Biochemist: The target is Sigma 54 modulation protein from Myxococcus xanthus: MNRALQITYRGMETSEALSEHIRDHAGKLEQFYDGIVGCHVVVEEPHRHKQHGRHFHVRVDVSVPGRNIVASRDPQARTGHEDAYQAVTEAFDAARRQLQHYADALNTHHG

The starting nanobody is: QVQLVESGGGLVQAGGSLRLSCAVSGRTLNIYSMGWFRQAPGKEREFVATIRWSSGSTLYADSVKGRFTISRDTAKNMVFLQMNSLKIEDTALYYCAVEVLEIDEDEDEVTLNEYWGQGTQVTVSS

A model of the two together, with the target as the first chain:
Amino acid sequence: MNRALQITYRGMETSEALSEHIRDHAGKLEQFYDGIVGCHVVVEEPHRHKQHGRHFHVRVDVSVPGRNIVASRDPQARTGHEDAYQAVTEAFDAARRQLQHYADALNTHHG
Amino acid sequence: QVQLVESGGGLVQAGGSLRLSCAVSGRTLNIYSMGWFRQAPGKEREFVATIRWSSGSTLYADSVKGRFTISRDTAKNMVFLQMNSLKIEDTALYYCAVEVLEIDEDEDEVTLNEYWGQGTQVTVSS
Repeated sequence: MNRALQITYRGMETSEALSEHIRDHAGKLEQFYDGIVGCHVVVEEPHRHKQHGRHFHVRVDVSVPGRNIVASRDPQARTGHEDAYQAVTEAFDAARRQLQHYADALNTHHG
Repeated sequence: QVQLVESGGGLVQAGGSLRLSCAVSGRTLNIYSMGWFRQAPGKEREFVATIRWSSGSTLYADSVKGRFTISRDTAKNMVFLQMNSLKIEDTALYYCAVEVLEIDEDEDEVTLNEYWGQGTQVTVSS
């Protein structure tokens, strides 16, 4: 494994289950594209959304040679208590789609 | 920076035992957890066991529960994996991993930085 993984919890306590969920997604991304040199995930509970139940913001920053691919999700947290888990999944799905577009662009230019 | 050194791998007959060791060296002293992962040829890396550094709390993969024991020596920054009743399917490259905790109280942030060793080969023969 060549990817450096950092998980930052901001304004909330760490979670072993959520960290494992994040690690699992990061591993799947590395299998998708082996050019990843780093992955930084930030999970936070923004103050302005606290009035409407628990809301989480997740940012996934994937480093590849020459640039960072950044995806984030502010879930529409009107729908439940599992927002952090779902927000991680959605942020990684967005990161994967952006990474695929990056990889496709390299192939289109005959690399 | 942070370096992990595994040892204790080798060849053993099915039903036998091995003890893996991993030492953390470098600048870090704020270990959050340490653990073991393994990867067999042609398979995905899988979780084996982890131990929370401060509490000593452990978690095991179902496939090794009851046969493997993770332990720590906080004074030496070492983690161990006692592997008993080894099976052929336990054959893999075993990696040590550490999560190093960085706390930024001013920003109310806790960051977990993950570091990996190079691995030690465990081969179980029939």

Structural biologist: Every structure and outcome here is a computed prediction, with no laboratory measurement behind it.

Biochemist: Numbering each chain sequentially, the first mutant changes the binder's Glu102 to Thr and Val110 to Thr, both in CDR3. Glu102 has no steady contact, while Val110 makes a backbone hydrogen bond with target Tyr9 and rests against target Thr14. Does binding survive?

Structural biologist: Yes, and it is predicted to improve, so this becomes the parent sequence. Thr110 keeps both contacts, probably helped by its valine-like shape, and Thr102 gains none. The contacts don't explain the improvement.

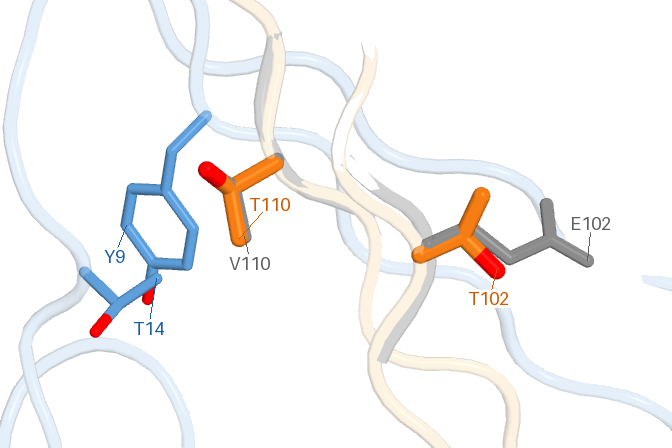
Val110 to Thr and Glu102 to Thr with target Tyr9 and Thr14, showing old side chains in gray, new ones in orange and target residues in blue. Only one of the repeated predictions is pictured each time, with dashes for its possible hydrogen bonds; a bond that most other predictions lack is treated as absent in the text.

Biochemist: Next come Val100 to Leu and Glu114 to Asp in CDR3. Val100 has no regular partner, while Glu114 lies against target Leu5 and bonds to its backbone. How does this compare with the parent sequence?

Structural biologist: Predicted binding is far worse, with no reliable placement on the target. The shorter aspartate may pack less well, though the larger Leu100 could also disturb the loop.

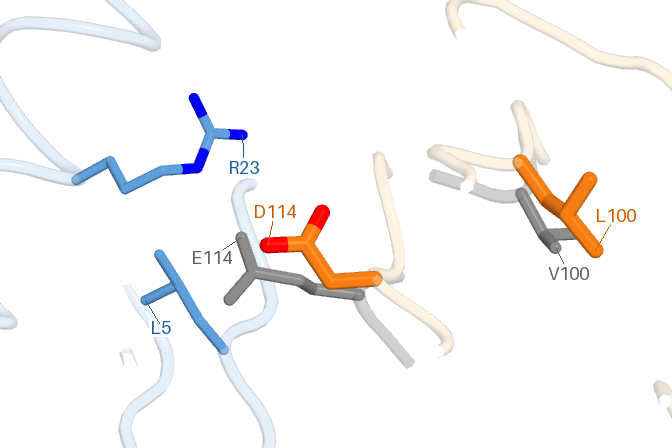
Glu114 to Asp and Val100 to Leu, with target Leu5 and Arg23.

Biochemist: How would you label Arg52 to Gln with Asn113 to Trp? Arg52, in CDR2, forms a salt bridge with target Glu16, and Asn113, in CDR3, hydrogen-bonds to target Gln6.

Structural biologist: Strongly detrimental in the prediction, and the pose becomes uncertain. Glutamine lacks the charge for a salt bridge, and tryptophan replaces a small amide with a bulky ring. Either could be responsible.

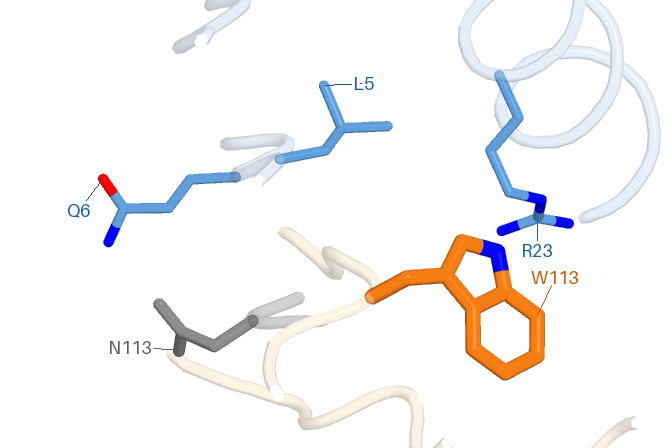
Asn113 to Trp laid onto the parent's pose, with target Leu5, Gln6 and Arg23.

Biochemist: Does Asn113 to Tyr with Glu114 to Asp strengthen or weaken binding? The old residues meet target Gln6 and Leu5, respectively.

Structural biologist: It is predicted to weaken it greatly, leaving no dependable contacts to inspect. Both positions run alongside a target strand, so changing them may upset that alignment.

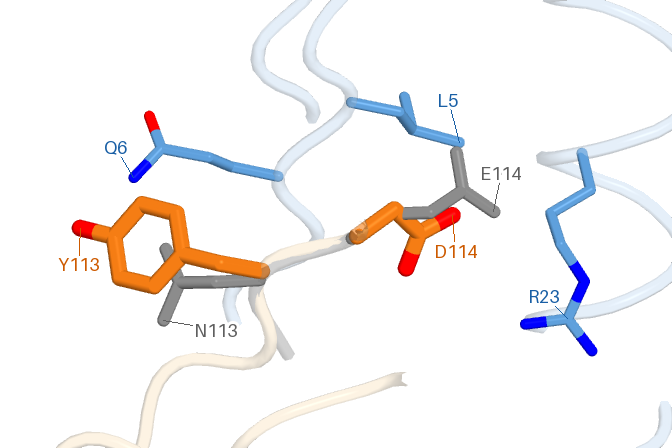
Glu114 to Asp and Asn113 to Tyr laid onto the parent's pose, with target Leu5, Gln6 and Arg23.

Biochemist: Does binding hold with Tyr32 to His and Glu114 to Ala? Tyr32, in CDR1, hydrogen-bonds to target Thr14, and Glu114 pairs with target Leu5.

Structural biologist: Yes, predicted binding is about the same, and the parent sequence stays. His32 hydrogen-bonds to target Glu16 instead, Ala114 only grazes target Leu5, and the binder's framework Arg45 loses a salt bridge with target Glu30. The new bond may offset those losses.

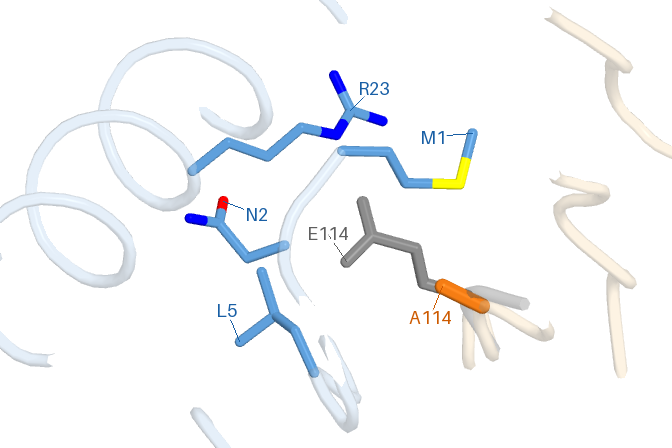
Glu114 to Ala, with target Met1, Asn2, Leu5 and Arg23.

Biochemist: In CDR3, Glu99 forms a salt bridge with target Arg23, and Asp108 a backbone hydrogen bond with target Gly11. How does the binder fare after Glu99 to Asp and Asp108 to Phe?

Structural biologist: It is modelled as binding far worse, without a trustworthy pose. Asp99 may fall short of the arginine, or phenylalanine may suit the loop poorly.

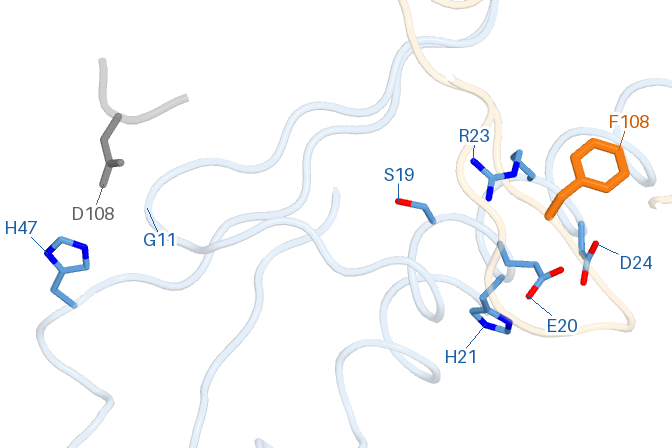
Asp108 to Phe laid onto the parent's pose, with target residues including Gly11, Arg23 and His47.

Biochemist: What is the verdict on Asp108 to Gly with Thr111 to Val? Asp108 bonds to target Gly11, and Thr111, also in CDR3, hydrogen-bonds to target Thr8.

Structural biologist: Highly detrimental to predicted binding, with the placement unresolved. Valine has threonine's shape without its hydroxyl, and glycine may loosen the loop.

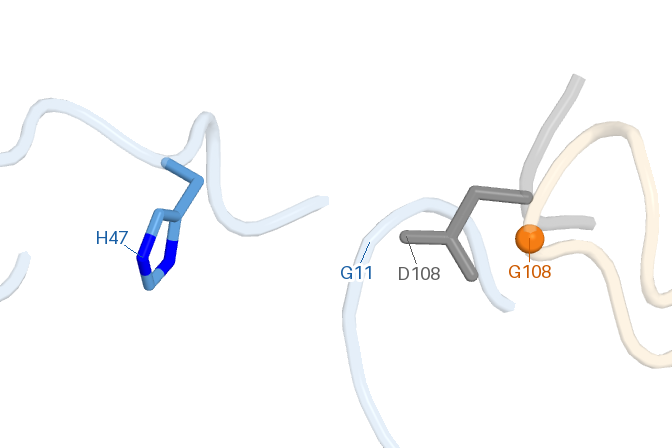
Asp108 to Gly, with target Gly11 and His47.

Biochemist: Which way does binding move with Glu109 to Leu and Thr110 to Ser? Glu109, in CDR3, lies across target Thr8 and Arg10, forming a salt bridge with the latter. Thr110 meets target Tyr9 and Thr14.

Structural biologist: It is predicted to weaken, and no clear pose emerges. Leucine cannot pair with the arginine's charge, and serine lacks a methyl group that may help packing.

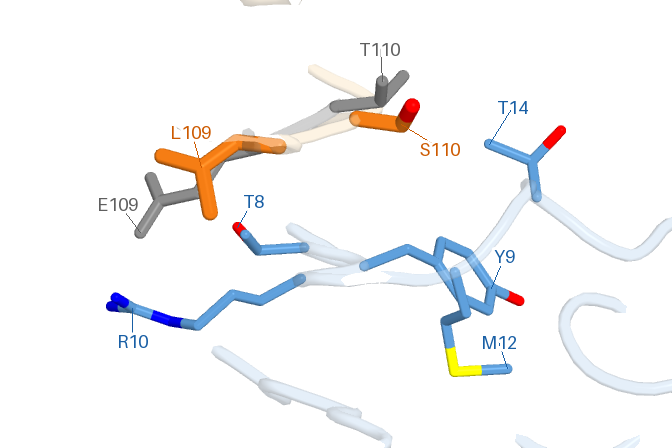
Thr110 to Ser and Glu109 to Leu, with target Thr8, Tyr9, Arg10 and Thr14.

Biochemist: Does binding withstand Thr110 to Lys and Leu112 to Gln? These CDR3 residues make backbone hydrogen bonds with target Tyr9 and Ile7, respectively.

Structural biologist: No, computed binding drops sharply and the arrangement is uncertain. Both replacements could still make backbone bonds, so their flexible polar side chains may be a poor match for this strand.

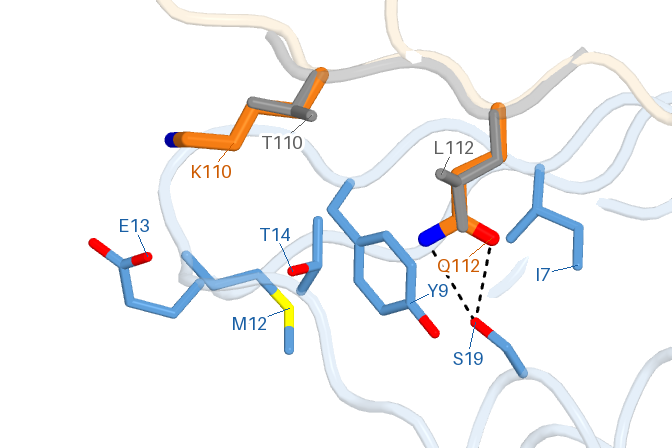
Leu112 to Gln and Thr110 to Lys, with target residues including Ile7, Tyr9 and Thr14.

Biochemist: How does Glu109 to Gln with Glu114 to Tyr compare with the parent sequence? Glu109 has the salt bridge to target Arg10, and Glu114 sits against target Leu5.

Structural biologist: It is expected to bind comparably and isn't carried forward. Gln109 keeps its packing and hydrogen-bonds to target Arg10. Tyr114 retains the backbone bond and spreads over target Leu5, Ile7 and Arg23, while binder Glu99 loses its salt bridge to that arginine. Extra packing may balance the lost charge pairs.

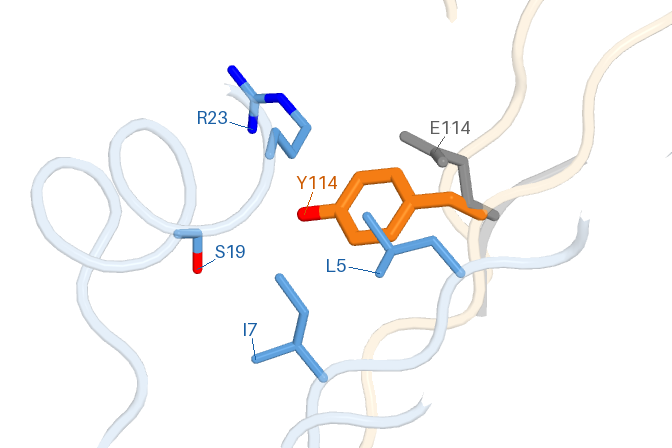
Glu114 to Tyr, with target Leu5, Ile7, Ser19 and Arg23.

Biochemist: Is Leu112 to Ile with Glu114 to Asp beneficial, detrimental or neutral? The old residues pair with the target backbone at Ile7 and Leu5.

Structural biologist: Detrimental, by prediction, with no convincing pose. Aspartate at 114 again accompanies a loss, which makes it suspect, although isoleucine's branching near the backbone could contribute.

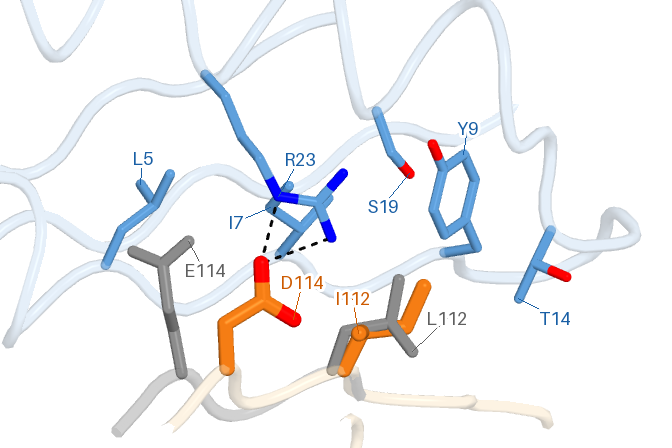
Leu112 to Ile and Glu114 to Asp, with target residues including Leu5, Ile7 and Arg23.

Biochemist: Do Arg52 to Val and Asn113 to Pro strengthen or weaken binding? The old partners are target Glu16 and Gln6.

Structural biologist: They are predicted to weaken it severely, and the binder cannot be placed reliably. Valine cannot form the salt bridge, and proline may distort the stretch of CDR3 that pairs with the target strand.

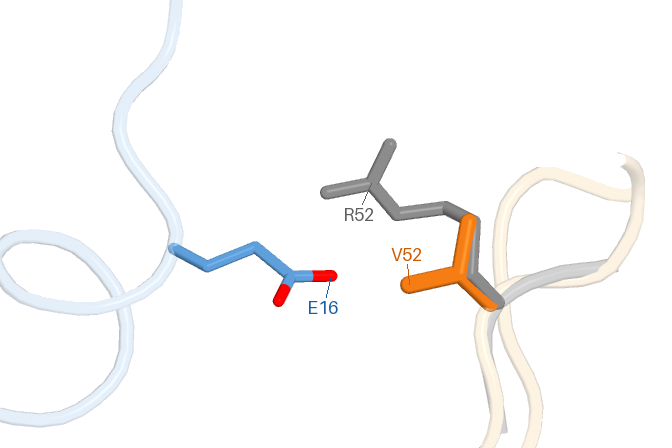
Arg52 to Val laid onto the parent's pose, with target Glu16.

Biochemist: Does binding stay intact with Thr110 to Leu and Glu114 to Trp? The old residues lean on target Thr14 and Leu5.

Structural biologist: No, it weakens in the prediction, and the new contacts are uncertain. Tyrosine is tolerated at 114, so a ring as such seems acceptable. Tryptophan's greater size or leucine's shape at 110 might be the difficulty.

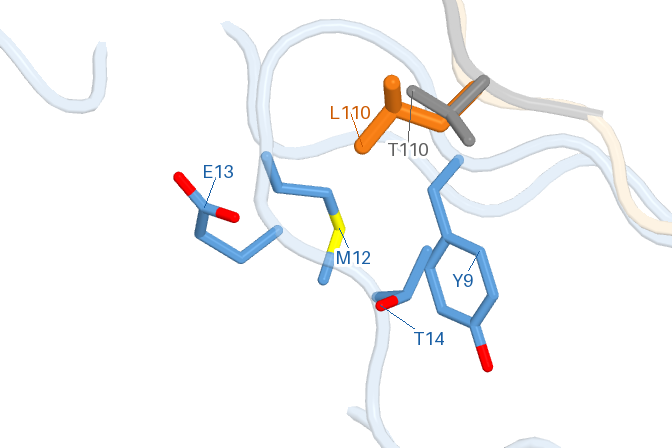
Thr110 to Leu, with target Tyr9, Met12, Glu13 and Thr14.

Biochemist: In CDR3, Thr102 has no lasting contact and Glu107 only brushes target Arg10. How does the binder compare after Thr102 to Glu and Glu107 to Tyr?

Structural biologist: Its predicted binding is far worse, with no settled pose. Such sparse contacts don't explain that, though loop shape might matter.

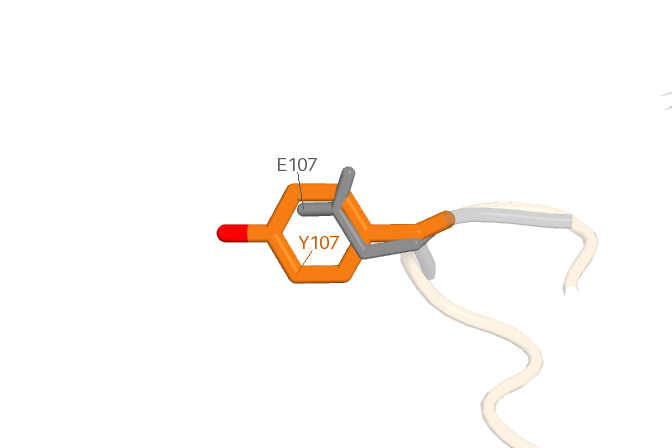
Glu107 to Tyr, with no target residue close enough to draw.

Biochemist: How would you class Arg52 to Glu with Asp108 to Glu? Arg52 pairs with target Glu16, and Asp108 with the backbone of target Gly11.

Structural biologist: As strongly detrimental to computed binding, with the pose in doubt. Glu52 would probably repel the target glutamate, and lengthening the acid at 108 may carry its own cost.

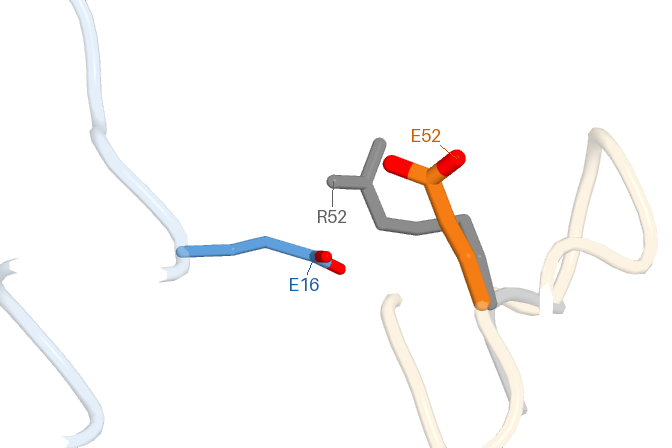
Arg52 to Glu laid onto the parent's pose, with target Glu16.

Biochemist: Is binding stronger or weaker with Glu99 to Leu and Asp106 to Glu? Glu99 has the salt bridge to target Arg23, while Asp106, also in CDR3, has no consistent partner.

Structural biologist: It is predicted to be much stronger, and this becomes the parent sequence. Leu99 rests against Arg23 on the target helix, while Glu106 finds no steady contact. Binder Tyr32 gains packing against target Thr14, and binder Arg45 loses its bridge to target Glu30. Leucine may suit the hydrocarbon stretch of the target arginine, but neither substitution is tested alone.

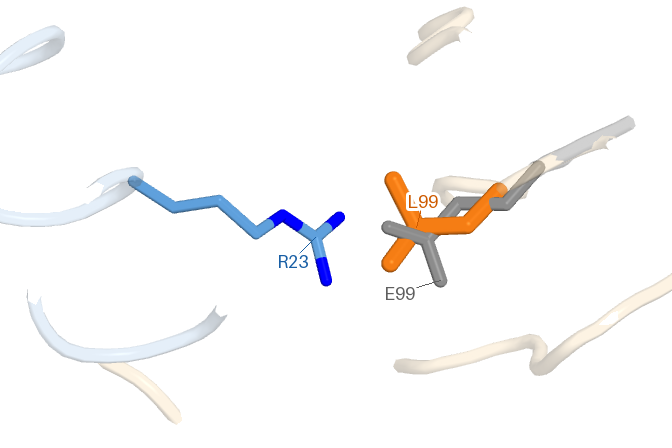
Glu99 to Leu, with target Arg23.

Biochemist: Asp108 now adds packing on target Gly11 and a salt bridge to target Arg48, while Glu114 adds packing and a salt bridge with target Arg23. Does binding survive Asp108 to Tyr and Glu114 to Leu?

Structural biologist: No, predicted binding falls steeply. Both backbone bonds persist, as does the packing on target Leu5, but those added contacts disappear, and binder Leu99 loses its hold on target Arg23. Backbone pairing apparently cannot make up for these losses.

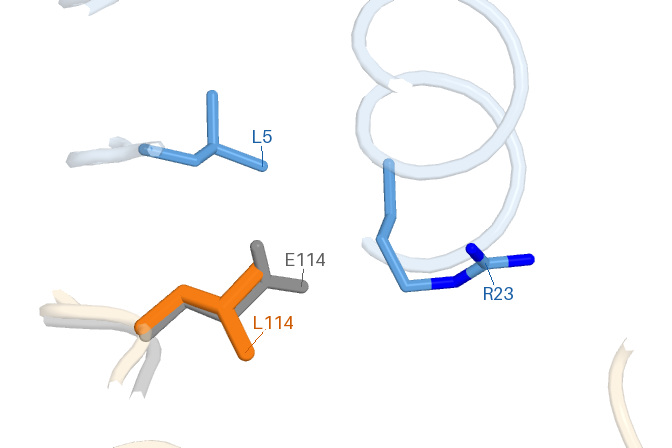
Glu114 to Leu, with target Leu5 and Arg23.

Biochemist: How does Ser55 to Asp with Thr110 to Tyr compare with the parent sequence? Ser55, in CDR2, has no stable contact, and Thr110 meets target Tyr9 and Thr14.

Structural biologist: It is predicted to bind better, and both substitutions are kept. Tyr110 preserves both contacts, and Asp55 gains none. Elsewhere, binder Glu114 gains a salt bridge with target Arg3, and framework Trp116 settles against target Met1. A small shift of the binder might explain this, though neither substitution can be credited separately.

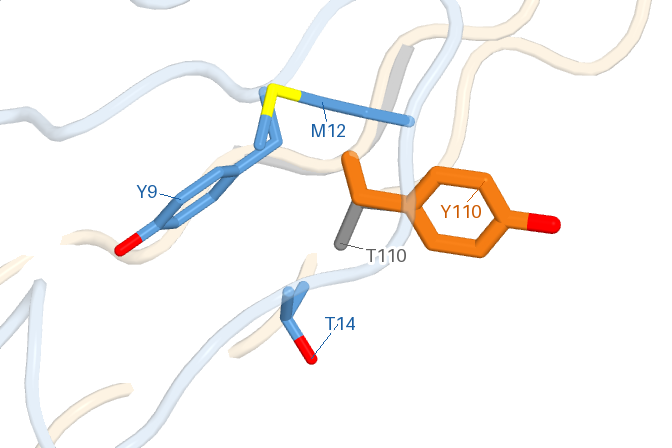
Thr110 to Tyr, with target Tyr9, Met12 and Thr14.

Biochemist: Which design comes out best overall?

Structural biologist: That last mutant, predicted to bind far better than the start. It carries Ser55 to Asp, Glu99 to Leu, Glu102 to Thr, Asp106 to Glu and Val110 to Tyr: QVQLVESGGGLVQAGGSLRLSCAVSGRTLNIYSMGWFRQAPGKEREFVATIRWSDGSTLYADSVKGRFTISRDTAKNMVFLQMNSLKIEDTALYYCAVLVLTIDEEEDEYTLNEYWGQGTQVTVSS

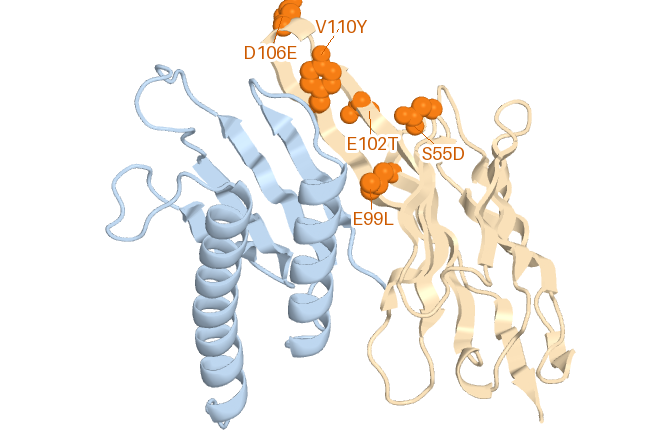
The final complex, with the target pale blue, the binder pale orange and side chains that differ from the start as orange spheres.

Biochemist: So what does this target want from a binder?

Structural biologist: The predictions favor a CDR3 whose residues 108 to 114 run along the target from Gly11 back to Leu5, joined by backbone hydrogen bonds. In that binder stretch they favor Asp108, Leu112, and the small hydrogen-bonding Thr111 and Asn113. Position 109 suits glutamate, or apparently glutamine, facing target Arg10. Threonine and tyrosine at 110 both appear in improved mutants. Position 114 tolerates alanine or tyrosine in an earlier parent sequence, but glutamate reaches target Arg3 and Arg23 in the final design.

Against the target helix, they favor a hydrophobic leucine at binder position 99 beside target Arg23, with the binder's aromatic Tyr32 and positive Arg52 beside target Glu16.

They disfavor mutants that replace binder Arg52, Asp108, Leu112 or Asn113, or shorten Glu114 to Asp. Since every mutant carries two substitutions, each preference for a single position remains an inference.